Antibody variants against a bacterial DUF192 domain-containing protein

The surface this antibody covers on its target, a bacterial DUF192 domain-containing protein, combines strands, neighbouring loops and part of a helix. It presents small nonpolar side chains and exposed backbone among acidic and basic residues.

Target sequence: MAPSIAPTLLCVRNQTRGTVLCPRAMLARSFRDSTRGLLGRPQLSPDEGMLIEAAPFLPLMWMHTFFMAYPIDIVFLGQDNMVMKIQASLEPWRLSAIVFGARKAIELAAGAALEAKTAEGDFISLKTI

Starting antibody variable domains: VH: QVQLQESGPGLVKPSETLSLTCTVSGFISPTDKWHWVRQAPGKGLEWLGVIRYSGKTYYNTPFTSRLTISVDTSKNQFSLKLSSVTAADTAVYYCARTYFYTIKHWGQGTLVTVSS VL: EIVLTQSPDFQSVTPKEKVTITCRASQSVELILHWYQQKPDQSPKLLIKHADELFSGIPSRFSGSGSGTDFTLTINSLEAEDAATYYCQQDEEKPITFGQGTKLEIK

All structures and changes in binding described here are computed predictions, not measurements.

The prefixes H: and L: mark the antibody's heavy and light chains, and residues without a prefix belong to the target. Numbering runs sequentially along each chain. Each round compares one substitution with the parent, the best design so far.

Round 1 makes L:p.Ile32Arg in CDR-L1, the light chain's first antigen-binding loop, where the isoleucine only grazes Pro23. The predicted effect is strongly negative, and the parent stays. The variant cannot be placed reliably on the target, so any explanation is tentative, but a long, charged side chain may not fit beside the proline.

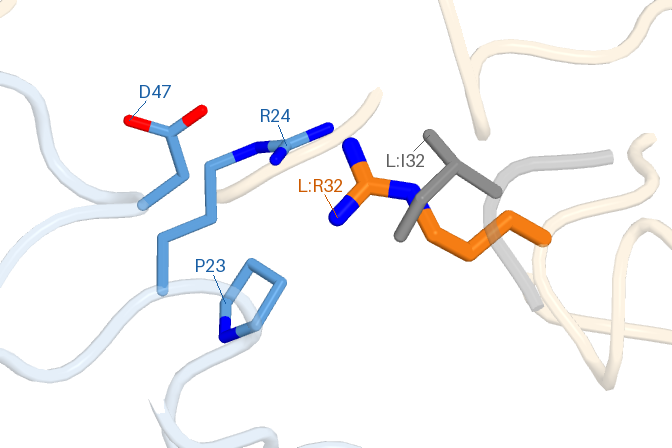
L:p.Ile32Arg near Pro23, Arg24 and Asp47, with the old side chain gray, the new one orange and target residues blue. In every panel, a dashed line is a polar contact in that particular model; the text goes by what most predictions agree on, which may be fewer bonds.

In round 2, L:p.His50Glu replaces a CDR-L2 histidine that rests against Val20. This has a large negative predicted effect and is dropped. No dependable binding arrangement emerges, possibly because a carboxylate is costly to bury against a nonpolar valine.

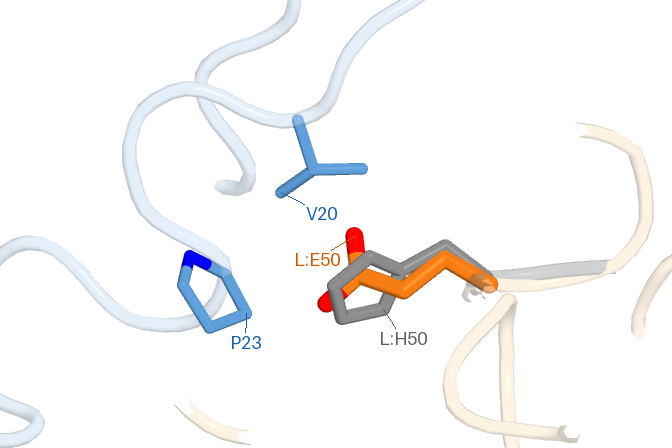
L:p.His50Glu beside Val20 and Pro23, with the variant superimposed on the parent's pose.

Round 3 tests H:p.Arg52Pro in CDR-H2, where the arginine makes only glancing contact with Ser45 and Pro46. The predicted effect is positive, and the variant becomes the parent. Proline has no lasting contact with the target, but elsewhere H:Lys104 gains a salt bridge to Glu115. The benefit is probably indirect, arising from a stiffer loop or the removal of a bulky charge that had little to do.

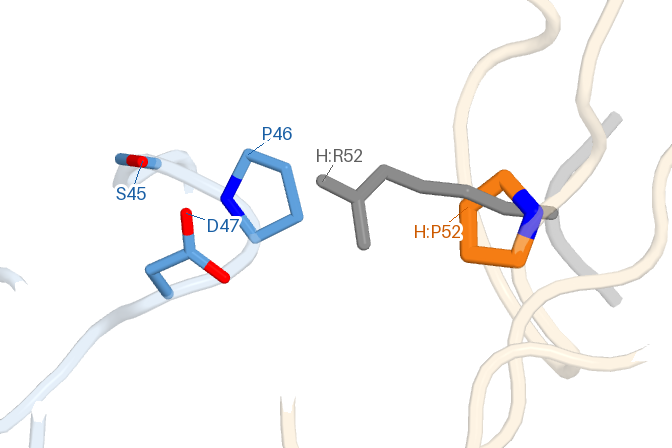
H:p.Arg52Pro with Ser45, Pro46 and Asp47.

Round 4 moves to CDR-H3 with H:p.Phe100Tyr. The phenylalanine lies against Gly111 and the helix residues Ala112 and Glu115. Here the predicted effect is negative, so phenylalanine stays. Tyrosine keeps those contacts, reaches Ala110 and hydrogen bonds to its backbone, while H:Pro30 meets Tyr70 and H:Lys33 meets Asp47. These gains do not explain the result, although the hydroxyl may lose more by leaving water than its new bond repays.

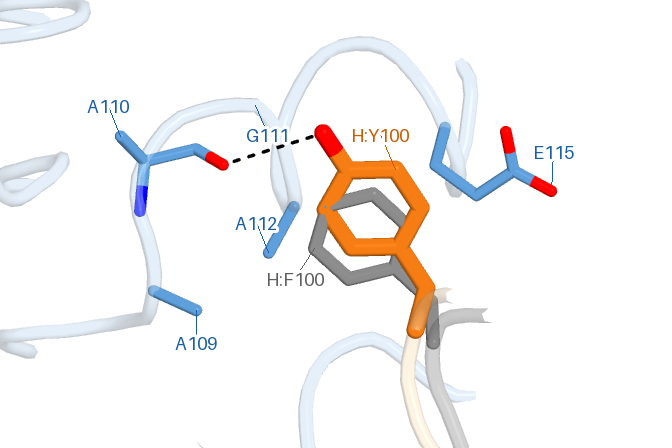
H:p.Phe100Tyr with Ala110, Gly111, Ala112 and Glu115.

In round 5, H:p.Tyr101Lys changes the next CDR-H3 residue, which nestles against Cys22, Pro23 and Asp47. The predicted effect is sharply negative, and the parent is kept. The model yields no trustworthy complex. Although lysine could in principle pair with Asp47, its thin, flexible chain is probably a poor replacement for a broad ring.

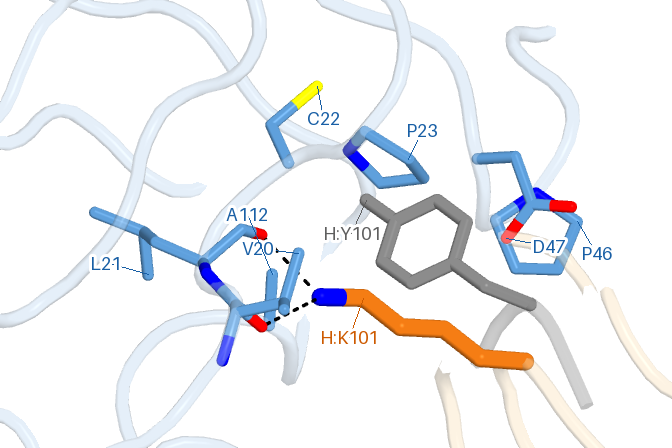
H:p.Tyr101Lys among Cys22, Pro23, Asp47 and their neighbours.

Round 6 introduces H:p.Phe100Leu, again replacing the ring that covers Gly111, Ala112 and Glu115. With a positive predicted effect, the substitution is carried forward. Leucine touches the same three residues, while H:Pro30 and H:Thr31 gain contact with Tyr70 and L:Ile32 settles onto Pro23. A smaller nonpolar side chain may let the surrounding loops sit closer to the target.

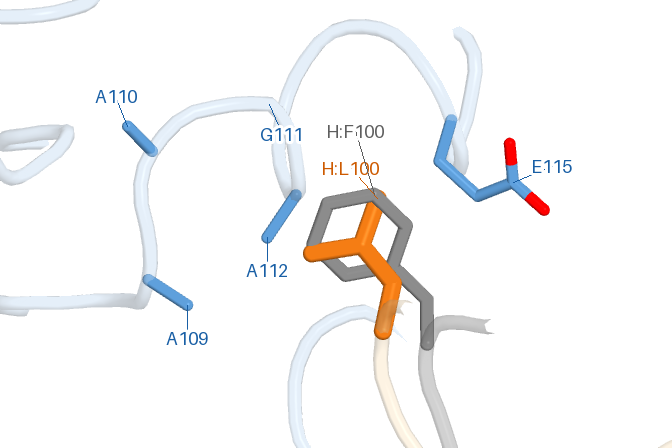
H:p.Phe100Leu facing Gly111, Ala112 and Glu115.

Round 7 tries H:p.Tyr101Arg, removing the ring from Cys22, Pro23 and Asp47. The predicted effect is strongly negative, and tyrosine remains. The antibody's position becomes uncertain, which suggests that even arginine's flat, charged tip does not stand in for an uncharged aromatic ring.

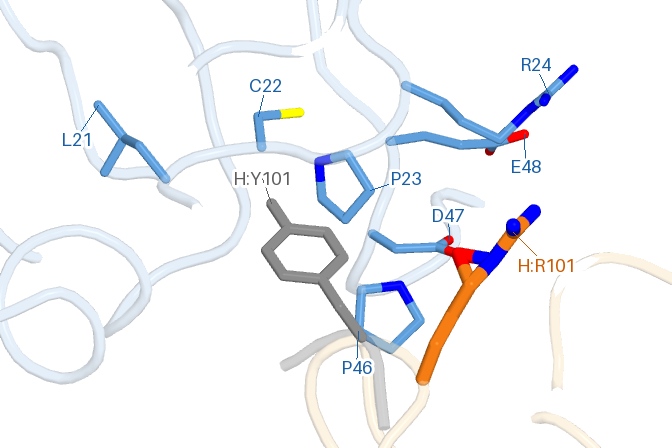
H:p.Tyr101Arg with Cys22, Pro23, Arg24 and Asp47.

In round 8, L:p.Glu92Val replaces a CDR-L3 glutamate that forms a salt bridge with Arg24. The predicted effect is positive, making this the new parent. Valine leans on Ile129, and its backbone hydrogen bonds to Arg24. Elsewhere, H:Tyr101 gains a hydrogen bond to the Ala109 backbone, L:Glu30 contacts Lys127 and L:Leu31 contacts Val20. Exposed salt bridges compete with water, so nonpolar packing may be worth more here, especially as Arg24 still has a partner.

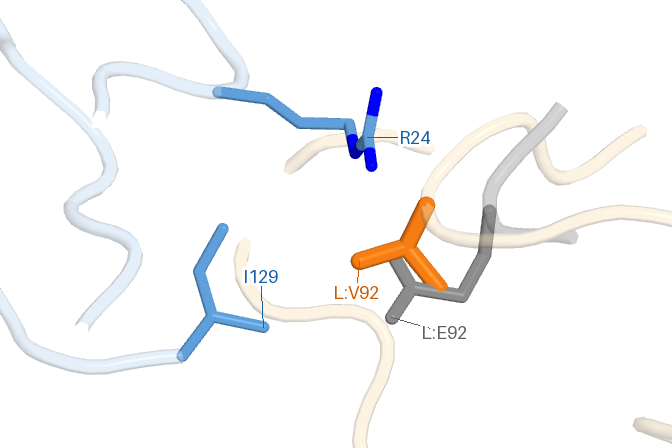
L:p.Glu92Val with Arg24 and Ile129.

Round 9 applies H:p.Tyr101Arg to this updated parent, in which the tyrosine touches Cys22, Pro23 and Asp47 and also bonds to Ala109. The predicted effect is negative, and the variant is set aside. Arginine retains Pro23 and Asp47 and hydrogen bonds to the Leu21 backbone, but gives up Cys22 and Ala109. H:Thr31 also loses Ala109, and L:Glu30 trades its salt bridge with Lys127 for one with Arg24. This parent seems more tolerant of arginine than the previous one, yet the ring apparently still fits better.

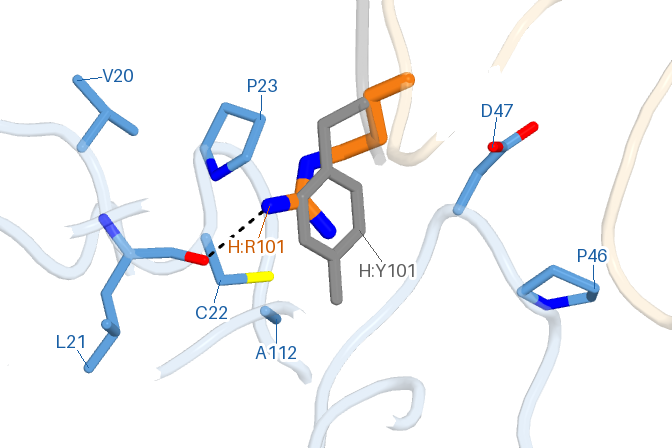
H:p.Tyr101Arg with Leu21, Cys22, Pro23 and Asp47.

Round 10 makes L:p.His50Val at the histidine lying on Val20. A large negative predicted effect leaves the parent in place. Valine touches both Val20 and Pro23, but H:Thr31 leaves Ala109 and L:Glu30 switches from Lys127 to Arg24. Nonpolar contact alone appears insufficient, and histidine's flat shape or polar nitrogens may matter.

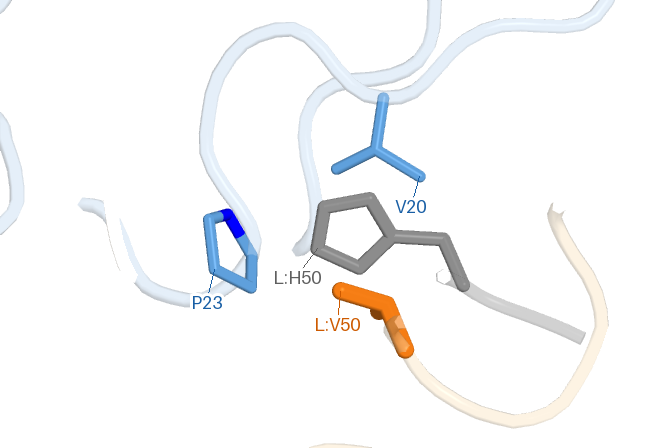
L:p.His50Val next to Val20 and Pro23.

In round 11, L:p.Glu53Arg reverses a charge in CDR-L2, where the glutamate touches Thr19 and hydrogen bonds to the Val20 backbone. The predicted effect is strongly negative, so glutamate is retained. Arginine still reaches Thr19, but loses the hydrogen bond and brings its positive charge close to Lys117. Both the missing acceptor and the repulsion probably contribute.

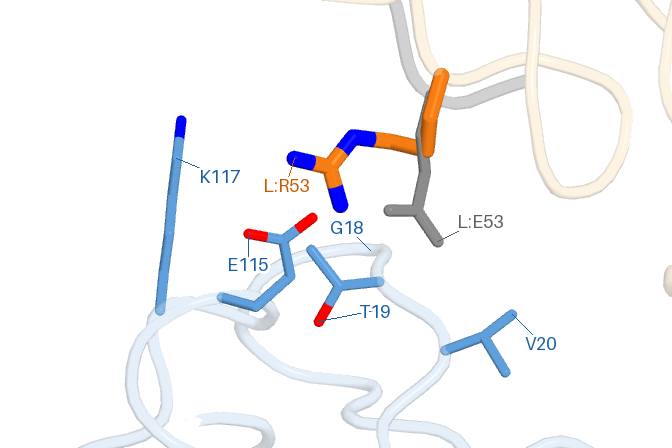
L:p.Glu53Arg with Thr19, Val20 and Lys117.

Round 12 tests H:p.Lys104Arg in CDR-H3, where the lysine pairs with Glu115. The predicted effect is roughly neutral, and the parent keeps its lysine. Arginine forms the same salt bridge, suggesting that either positive group can serve.

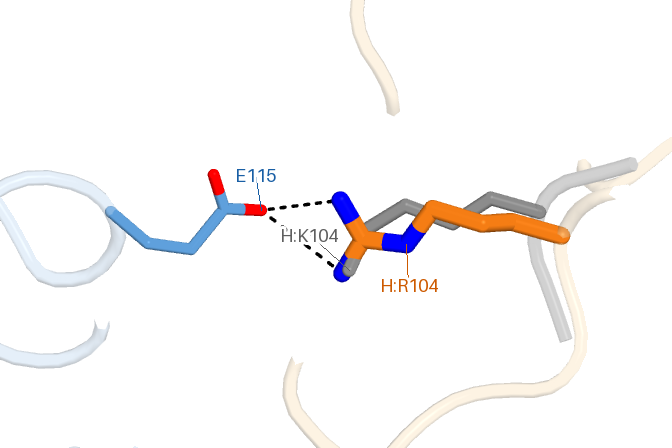
H:p.Lys104Arg opposite Glu115.

Round 13 uses L:p.His50Trp to enlarge the ring that contacts Val20. Its predicted effect is negative, and it is not adopted. Tryptophan spans Val20 and Pro23, but L:Leu31 loses Val20 and L:Glu30 loses Lys127. The penalty is smaller than with glutamate or valine, so a ring may suit this site, provided it is small enough not to displace its neighbours.

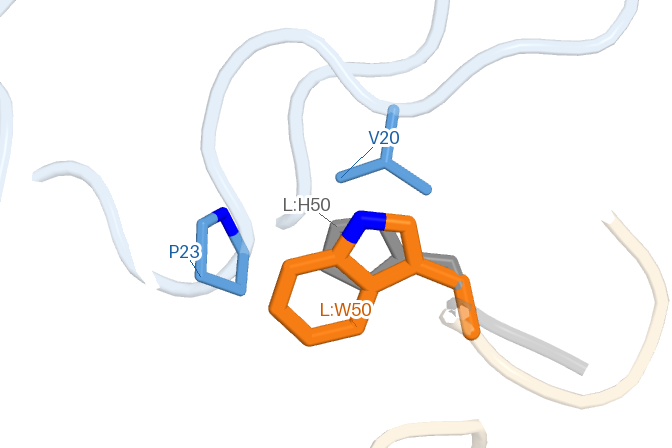
L:p.His50Trp alongside Val20 and Pro23.

In round 14, L:p.Lys49Leu alters a framework lysine that also forms a salt bridge with Glu115. The predicted effect is negative, leaving the parent unchanged. Leucine finds no consistent partner on the target, H:Tyr101 loses its bond to Ala109, and L:Glu30 moves from Lys127 to Arg24. The lost charge pair is the likely cause, which illustrates how a framework residue can contribute to an interface.

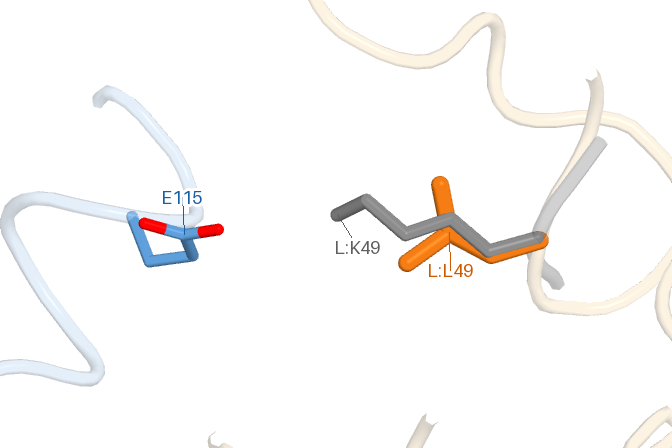
L:p.Lys49Leu with Glu115.

Round 15 makes H:p.Leu100Lys, where leucine covers Gly111, Ala112 and Glu115. The predicted effect is negative by a wide margin, and leucine stays. Lysine touches Gly111 and Glu115 but loses Ala112, and shows no salt bridge in return. Together with the tyrosine result, this suggests a patch that prefers nonpolar side chains despite the nearby acid.

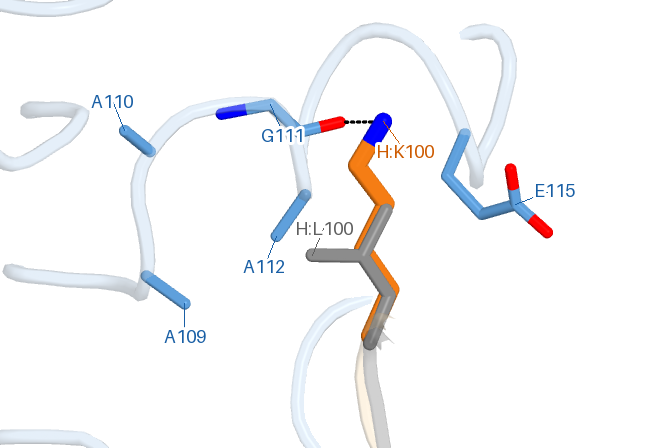
H:p.Leu100Lys beside Gly111, Ala112 and Glu115.

In round 16, H:p.Tyr101Pro removes the side chain that lies against Cys22, Pro23 and Asp47, at the residue bonded to Ala109. The predicted effect is strongly negative, and the substitution is discarded. No reliable placement is found. Proline offers much less surface than tyrosine and may also distort the CDR-H3 backbone.

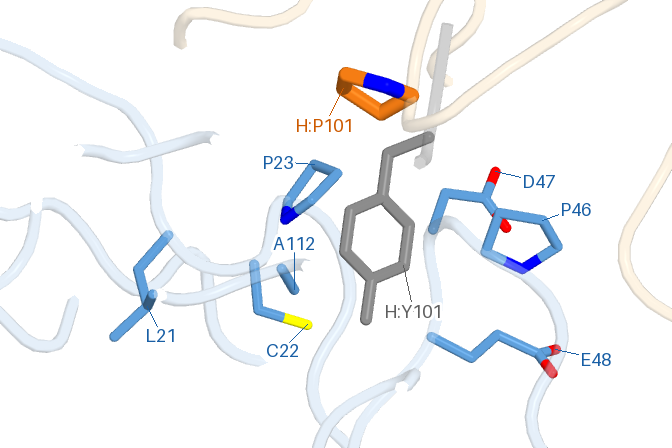
H:p.Tyr101Pro with Cys22, Pro23, Pro46 and Asp47.

Round 17 tests H:p.Tyr101Asp, starting from the same contacts with Cys22, Pro23, Asp47 and Ala109. The parent is retained after a large negative predicted effect. The antibody shifts on the target, the aspartate lies near the similarly charged Glu115, and contacts with Tyr70, Ala109 and Lys127 are lost. Repulsion probably compounds the loss of the ring.

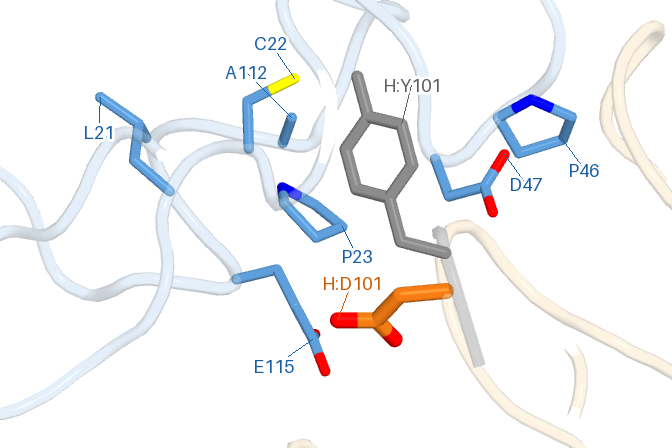
H:p.Tyr101Asp with Cys22, Pro23, Asp47 and Glu115.

The best design overall is the variant from round 8, carrying H:p.Arg52Pro, H:p.Phe100Leu and L:p.Glu92Val. It ranks far above the start in predicted binding, and its interface is modelled with confidence.

Final sequence: VH: QVQLQESGPGLVKPSETLSLTCTVSGFISPTDKWHWVRQAPGKGLEWLGVIPYSGKTYYNTPFTSRLTISVDTSKNQFSLKLSSVTAADTAVYYCARTYLYTIKHWGQGTLVTVSS VL: EIVLTQSPDFQSVTPKEKVTITCRASQSVELILHWYQQKPDQSPKLLIKHADELFSGIPSRFSGSGSGTDFTLTINSLEAEDAATYYCQQDVEKPITFGQGTKLEIK

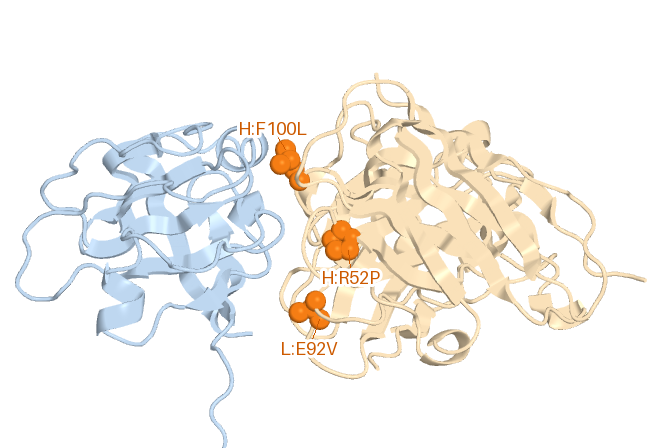
The whole final complex, with the target pale blue, the antibody pale orange and side chains that differ from the start as orange spheres.

Against this target, the predictions favor tyrosine at H:101, covering Cys22, Pro23 and Asp47 and bonding to the Ala109 backbone. Beside it, H:100 does best with a moderately sized nonpolar side chain, leucine ranking above phenylalanine on Gly111, Ala112 and Glu115. Along the stretch from Thr19 to Pro23, the preferred partners are a hydrogen bond acceptor at L:Glu53, a compact ring at L:His50 and a nonpolar residue at L:Ile32. Glu115 is met by positive charges at L:Lys49 and H:104, the latter accepting lysine or arginine. Valine at L:92, against Ile129, is favored over a salt-bridging glutamate, and proline at H:52 over a loosely engaged arginine.

The predictions argue against charged residues or proline at H:101, polar groups at H:100, arginine at L:32 or L:53, and acidic, branched or oversized replacements for L:His50. They also caution against judging a substitution by its added contacts, since several variants touch more of the target locally and still rank below their parent.